Engineer: The target is a bacterial CSD domain-containing protein: MTTGIVRRLVDEHGYGFVSSNAGKDIFFHYSQLQGIKFNSLKEGQSVIYKVGLGEKGFVAKEIKPAQD

The starting nanobody, numbered sequentially along the chain, is: QVQLVESGGGVVQPGRSLRLSCAASGSTSNIILMGWYRQAPGKQRELVASINDMVGITNYADSVKGRFTISRDNSKNTMYLQMNSLKPEDTAVYYCYADAVSSYDSTYPKIYNYWGQGTQVTVSS

All the structures and binding effects here come from computation rather than measurement.

Were the binder to carry N52->V/Y97->G, how would it fare against the starting design?

Analyst: Likely worse, so the start remains the current lead. In CDR2, V52 keeps the asparagine's contact with target F27 and adds H29. In CDR3, glycine removes the ring that rested against target H13, and the binder's Y37 loses its hydrogen bond to target E12. Weaker support for that target loop may outweigh the gains, though neither change is tested alone.

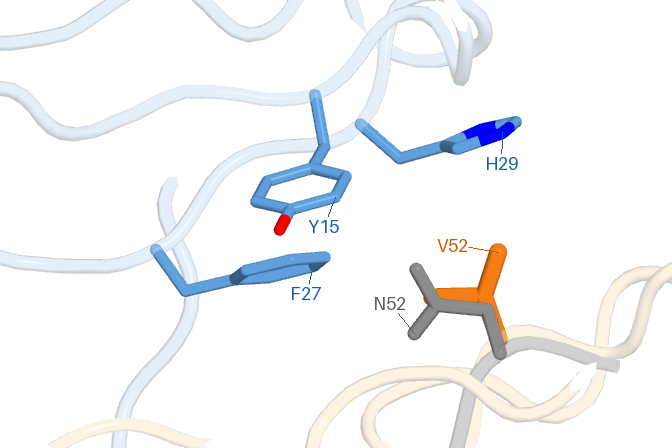
N52->V beside target Y15, F27 and H29, with the old side chain gray, the new one orange and target residues blue. In every panel, a dashed line is a polar contact in that particular model; the text counts only contacts that most of the models share.

Engineer: Tell me whether I57->T affects how the binder binds the target.

Analyst: It seems to: predicted binding weakens, and the change is dropped. This CDR2 threonine still lies against target H29 and even adds a hydrogen bond to it. The contacts don't explain the loss, but isoleucine's larger nonpolar surface may suit the ring better.

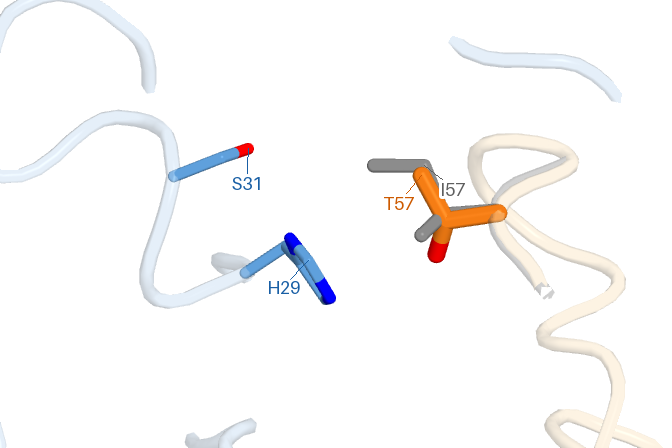
I57->T with target H29 and S31.

Engineer: Would L33->Y/I111->T hurt how this binder sticks to the target?

Analyst: Yes, it's predicted to hurt, so the lead stands. In CDR1, Y33 meets target H13 as the leucine did. In CDR3, I111 lay across target R8, Y15 and F17, whereas threonine only hydrogen-bonds to R8. The binder's I32 also slips off target F17 and F27. Polar contacts gained elsewhere seem a poor trade for covering those aromatic rings.

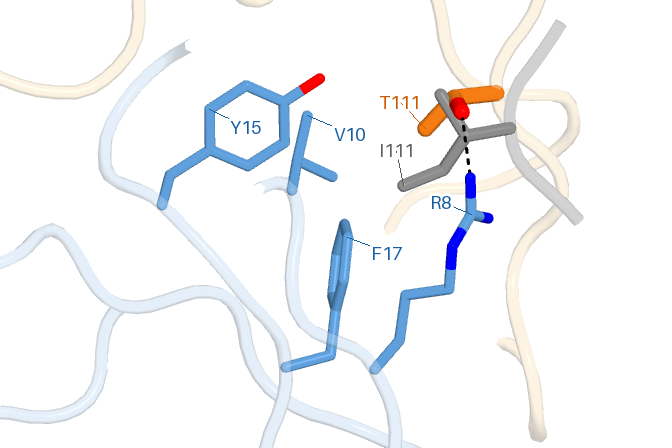
I111->T with target R8, V10, Y15 and F17.

Engineer: What does Y97->W/Y104->R do to the binder's affinity?

Analyst: It's predicted to lower it, and neither change is kept. W97 still contacts target H13, but the binder's framework L47 no longer does, and its I32 leaves target F17. The larger ring may disturb that fit. In CDR3, Y104 only grazed target K24, and arginine finds no stable partner, so it could share the blame.

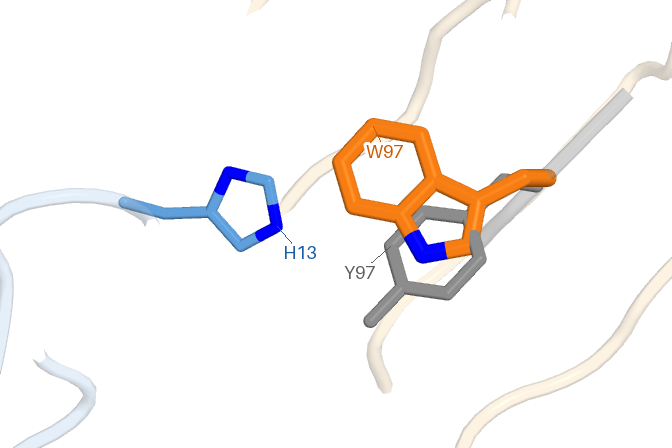
Y97->W with target H13.

Engineer: How would a mutant carrying D53->L/T107->S compare with the current lead?

Analyst: Likely better, and it becomes the lead. In CDR2, D53 gives up a salt bridge with target K56 for a leucine that just brushes E55 and K56. In CDR3, the loosely touching T107 becomes a serine that hydrogen-bonds to the backbone of target G23. Nearby, the binder's Y108 gains a hydrogen bond to target R7, and its Y104 settles against target K56. CDR3 may be seated better, but either change could be responsible.

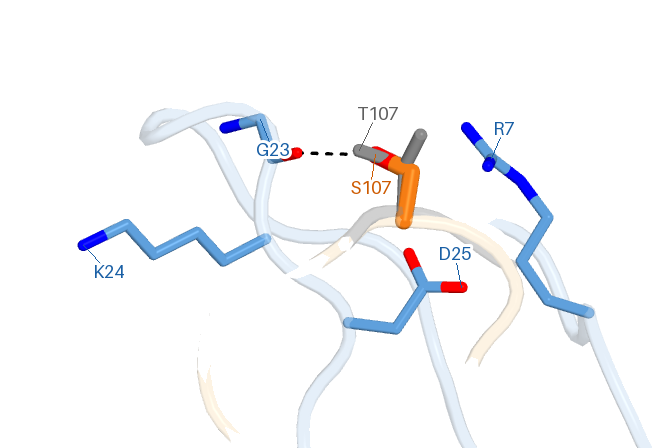
T107->S with target R7, G23, K24 and D25.

Engineer: Does N52->T/S107->D affect binding?

Analyst: It seems to: modelled binding weakens, so we keep the lead. T52 sits more closely against target F27 and H29 than the asparagine did. However, D107 loses the bond to target G23, and the binder's Y108 loses its hydrogen bonds to target R7 and D25. An aspartate beside the target's D25 may bring charge repulsion, though T52 isn't cleared.

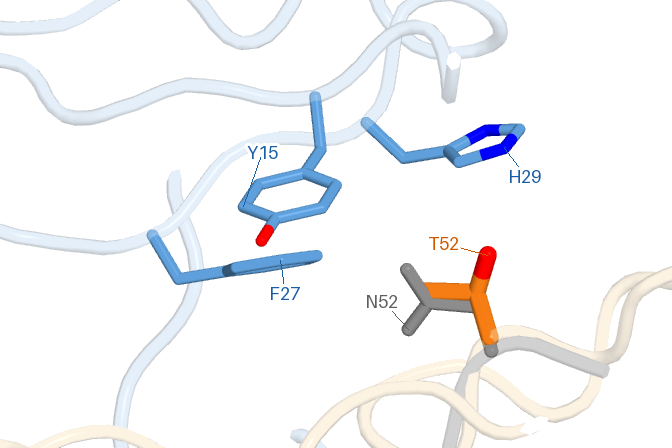
N52->T with target Y15, F27 and H29.

Engineer: Would S106->G/P109->V hurt the binder's hold?

Analyst: No, it should help, actually, and both CDR3 changes go into the lead. G106 preserves the backbone-to-backbone hydrogen bond with target D25. V109 covers target F17 and D25 as proline did, and adds backbone hydrogen bonds to R8 and D25. Unlike proline, valine has a backbone NH to donate, and glycine may let the loop adjust. Together these plausibly outweigh the contact that the binder's Y108 loses with target R7.

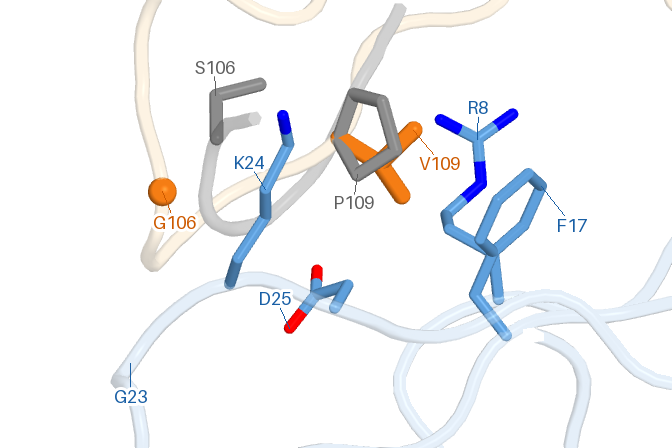
P109->V and S106->G with target R8, F17, G23, K24 and D25.

Engineer: What does T28->Y/D99->Q do to affinity?

Analyst: It's predicted to lower it sharply, and the mutant is discarded. No reliable bound arrangement emerges, so only the old contacts can guide us. T28 in CDR1 merely skimmed target K56, while D99 in CDR3 lay against target Y15 and hydrogen-bonded to it. The longer, neutral glutamine may spoil that fit, or the bulky tyrosine may disturb CDR1.

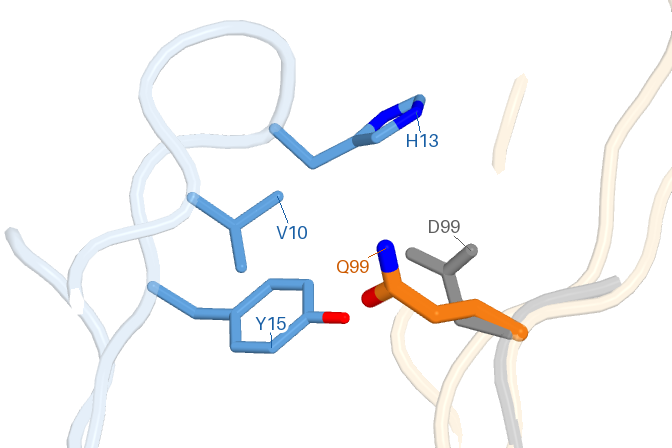
D99->Q, laid onto the earlier design's pose, with target V10, H13 and Y15.

Engineer: Were the binder to carry L33->D, how would it fare?

Analyst: Likely on par with the current lead, which stays. Leucine touched target H13 and Y15, and aspartate keeps only Y15. The binder's Y37 and L47 also lose close contact with H13, while its M54 reaches target V59 and its N59 hydrogen-bonds to target Y30. The losses and gains appear to cancel.

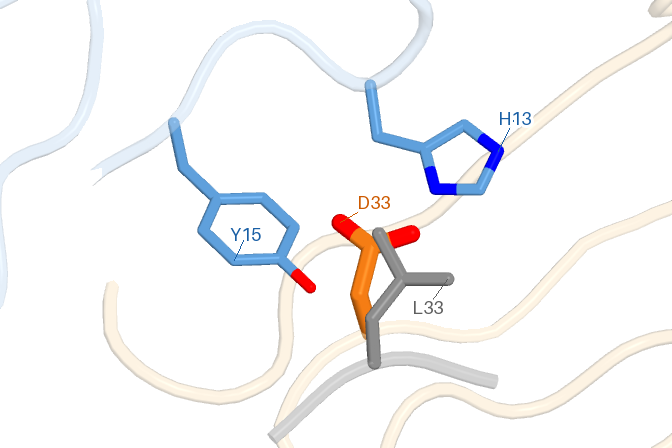
L33->D with target H13 and Y15.

Engineer: Tell me whether S29->L/S50->G affects binding.

Analyst: It seems to: predicted binding falls steeply, so neither is adopted. S29 in CDR1 made a backbone hydrogen bond to target K56, and S50 in CDR2 lightly touched target H13. The mutant's placement is too uncertain to read new contacts. Leucine and glycine might alter the shapes of these loops, but that is only an inference.

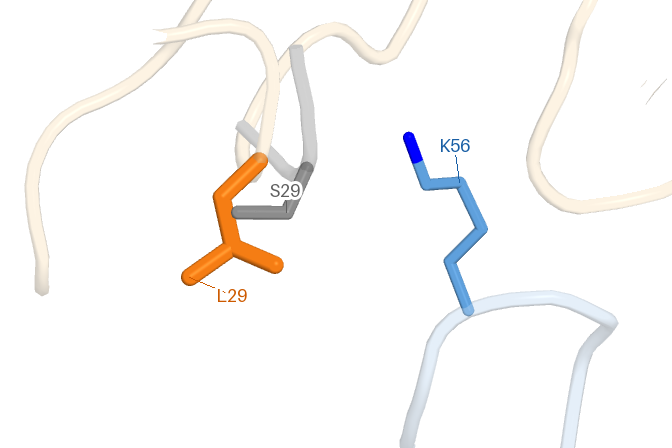
S29->L, laid onto the earlier design's pose, with target K56.

Engineer: Would M54->W/G106->W hurt how it sticks?

Analyst: Yes, it's predicted to hurt badly, and the lead is unchanged. In CDR2, W54 retains methionine's contacts with target F27 and K56 and its backbone bond to E55, and adds G57. W106 leans on target K24 but loses the backbone pairing with D25. That makes bulk at 106 the more visible suspect, although the pair can't be separated.

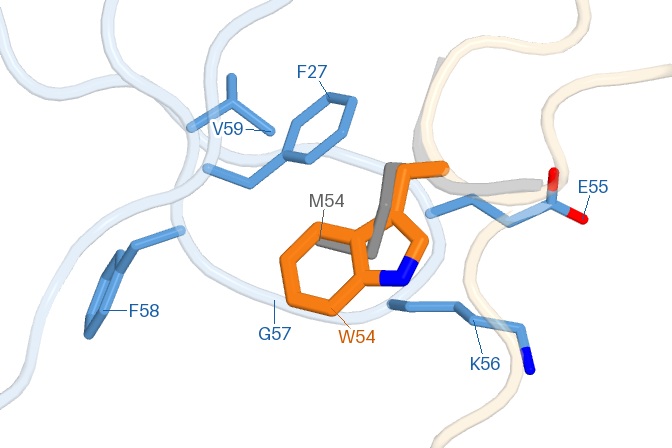
M54->W with target F27, E55, K56, G57, F58 and V59.

Engineer: What does L53->E/V55->S do to affinity?

Analyst: The prediction is a large drop, with no trustworthy pose, so we leave both out. In CDR2, L53 had only glancing contact with target E55 and K56, while V55 rested on target H29. Serine would take nonpolar surface away from that ring, and glutamate could be repelled by E55. Acidity alone is a doubtful explanation, since the starting design had aspartate at 53.

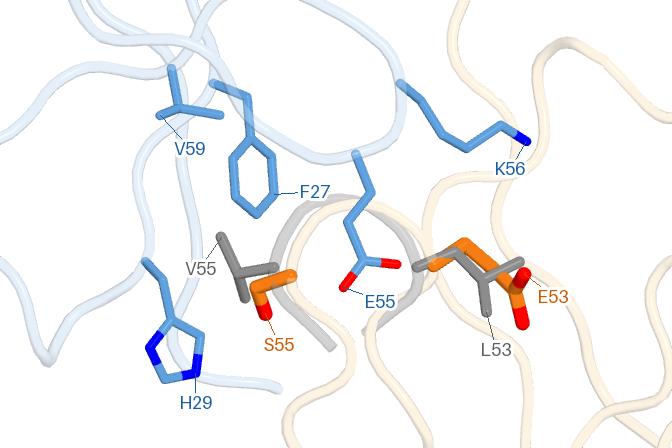
V55->S and L53->E, laid onto the earlier design's pose, with target F27, H29, E55, K56 and V59.

Engineer: How would V55->F/G106->S fare against the current lead?

Analyst: Likely worse, so it isn't taken forward. Where valine touched target H29, F55 spreads over F27, F28, H29, Q32 and V59. Meanwhile, S106 loses the backbone bond to target D25. Serine made that bond in the starting design, so it isn't inherently unsuitable. Perhaps the larger ring shifts the binder, or serine fits less well now that the binder has V109.

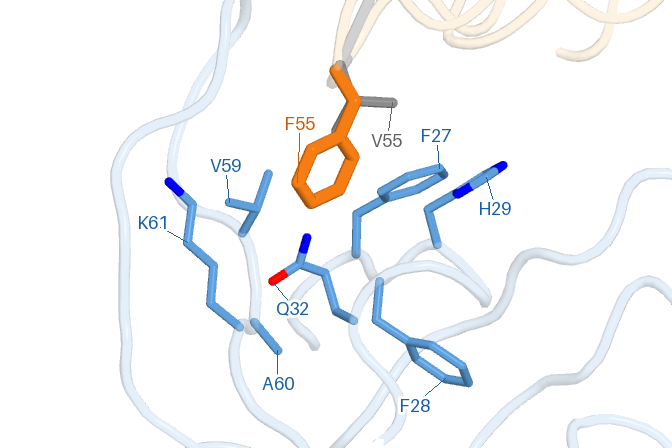
V55->F with target F27, F28, H29, Q32, V59, A60 and K61.

Engineer: Does I31->V/Y97->D affect binding?

Analyst: It seems to: computed binding is far weaker, and the lead holds. The mutant has no dependable placement on the target. I31 in CDR1 bonded to target K56 through its backbone, which valine could also do. D97 replaces the ring against target H13 with a short, charged group, the likelier cause. Every replacement of Y97 so far has been in a losing mutant, but always with a second change.

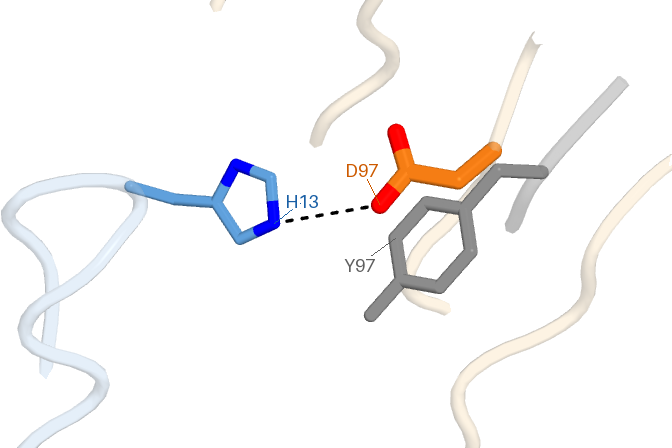
Y97->D with target H13.

Engineer: Would L33->D/S107->H hurt binding?

Analyst: No, likely no real effect, and the lead stays. D33 again keeps target Y15 and lets go of H13. H107 gives up the backbone bond to target G23 and only brushes A22, G23 and D25. Since L33->D alone is also neutral, the histidine appears to cost little.

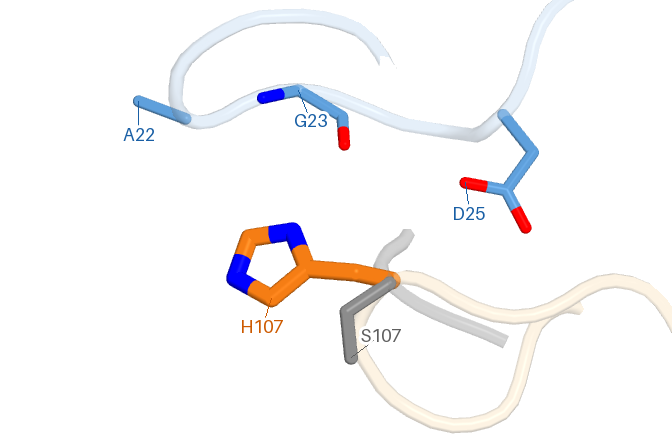
S107->H with target A22, G23 and D25.

Engineer: What does Y108->F do to affinity?

Analyst: Nothing meaningful; predicted affinity holds steady, and we retain tyrosine. In the current lead, this CDR3 residue only grazes target R8 and D25, and phenylalanine grazes just D25. The hydroxyl seems dispensable here. The binder's G106 also loses its bond to target D25 without an evident penalty, so that bond alone can't account for the earlier losses involving 106.

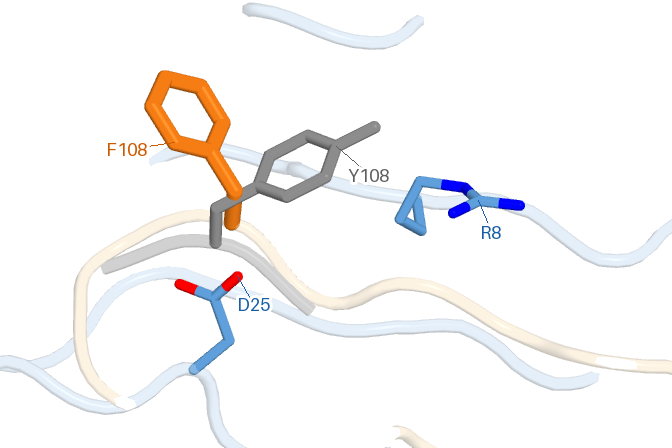
Y108->F with target R8 and D25.

Engineer: Were the binder to carry Y104->L, how would it compare?

Analyst: Likely better, and it becomes the current lead. By this stage Y104 has no lasting target contact, whereas leucine nestles against target K56, presumably along the lysine's hydrocarbon stem. Further along CDR3, D105, S107 and Y108 gain hydrogen bonds with target K24, G23 and D25, respectively. The benefit belongs to this one change, and may come from both its own contact and a better seated loop.

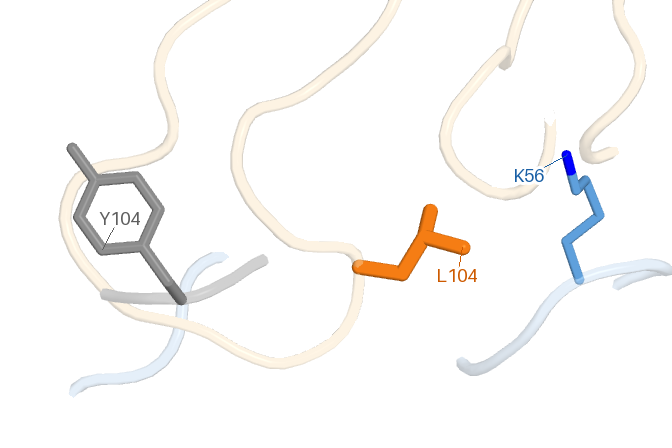
Y104->L with target K56, the old binder laid onto the new pose.

Engineer: Tell me whether D105->E affects binding.

Analyst: It doesn't appear to in the predictions, so aspartate stays. The longer glutamate keeps this CDR3 position's salt bridge with target K24, while losing the close side-chain contact and backbone hydrogen bond there. Keeping the charge pair may be enough.

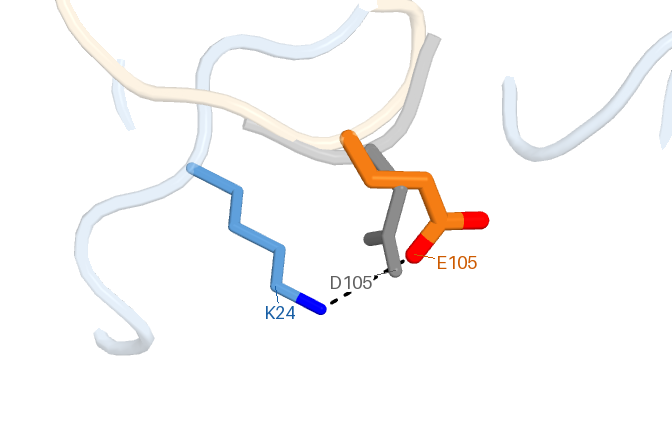
D105->E with target K24.

Engineer: Would S107->R hurt how the binder sticks?

Analyst: No, likely no real effect, and serine is retained. Arginine loses the hydrogen bond to the backbone of target G23 and only skims A22 through D25, forming no salt bridge. As with histidine, this suggests that position 107 has room for larger side chains and that its bond to G23 is optional.

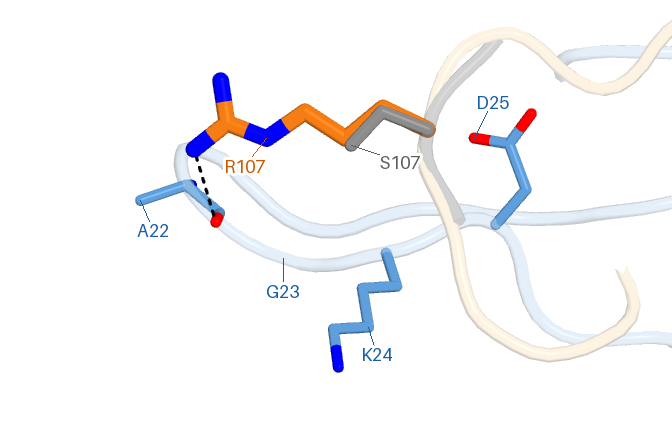
S107->R with target A22, G23, K24 and D25.

Engineer: Which design comes out best overall?

Analyst: The one carrying D53->L/Y104->L/S106->G/T107->S/P109->V. It is predicted to bind far better than the start, with a confidently modelled interface. Its sequence is: QVQLVESGGGVVQPGRSLRLSCAASGSTSNIILMGWYRQAPGKQRELVASINLMVGITNYADSVKGRFTISRDNSKNTMYLQMNSLKPEDTAVYYCYADAVSSLDGSYVKIYNYWGQGTQVTVSS

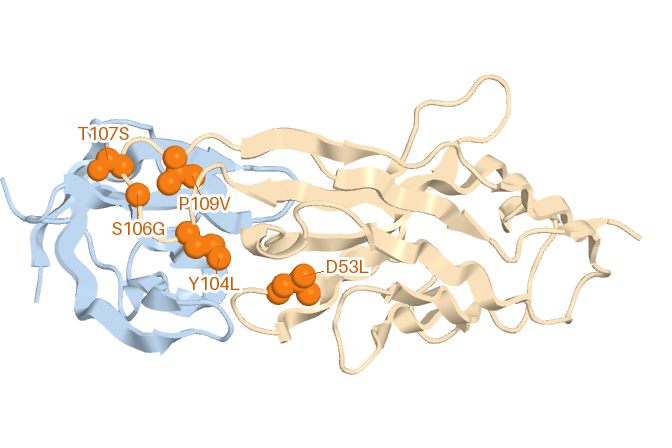
The whole final complex, with the target pale blue, the binder pale orange and side chains that differ from the start as orange spheres.

Engineer: What does this target want from a binder?

Analyst: The predictions favor nonpolar cover for the target's exposed Y15, F17, F27 and H29, supplied by the binder's I32, M54, V55, I57, V101, V109 and I111, with D99 hydrogen-bonding to Y15. Around target H13, they favor keeping the binder's Y97, Y37 and L47.

They also favor a CDR3 whose backbone bonds along target G23 to D25, with glycine at 106, valine at 109 and an acidic side chain at 105 for target K24. Target K56 is held by the backbone of the binder's S29 and I31 and by its nonpolar M54 and L104, with no need for a salt bridge from 53.

There is latitude for aspartate at binder position 33, histidine or arginine at 107, and phenylalanine at 108. The predictions disfavor threonine at 57. More tentatively, because the changes came in pairs, they disfavor polar residues at 55 and 111, bulk at 106, aspartate at 107, and replacing N52, Y97 or D99. Extra contacts alone are a poor guide, since several mutants gain them and are still predicted to bind more weakly.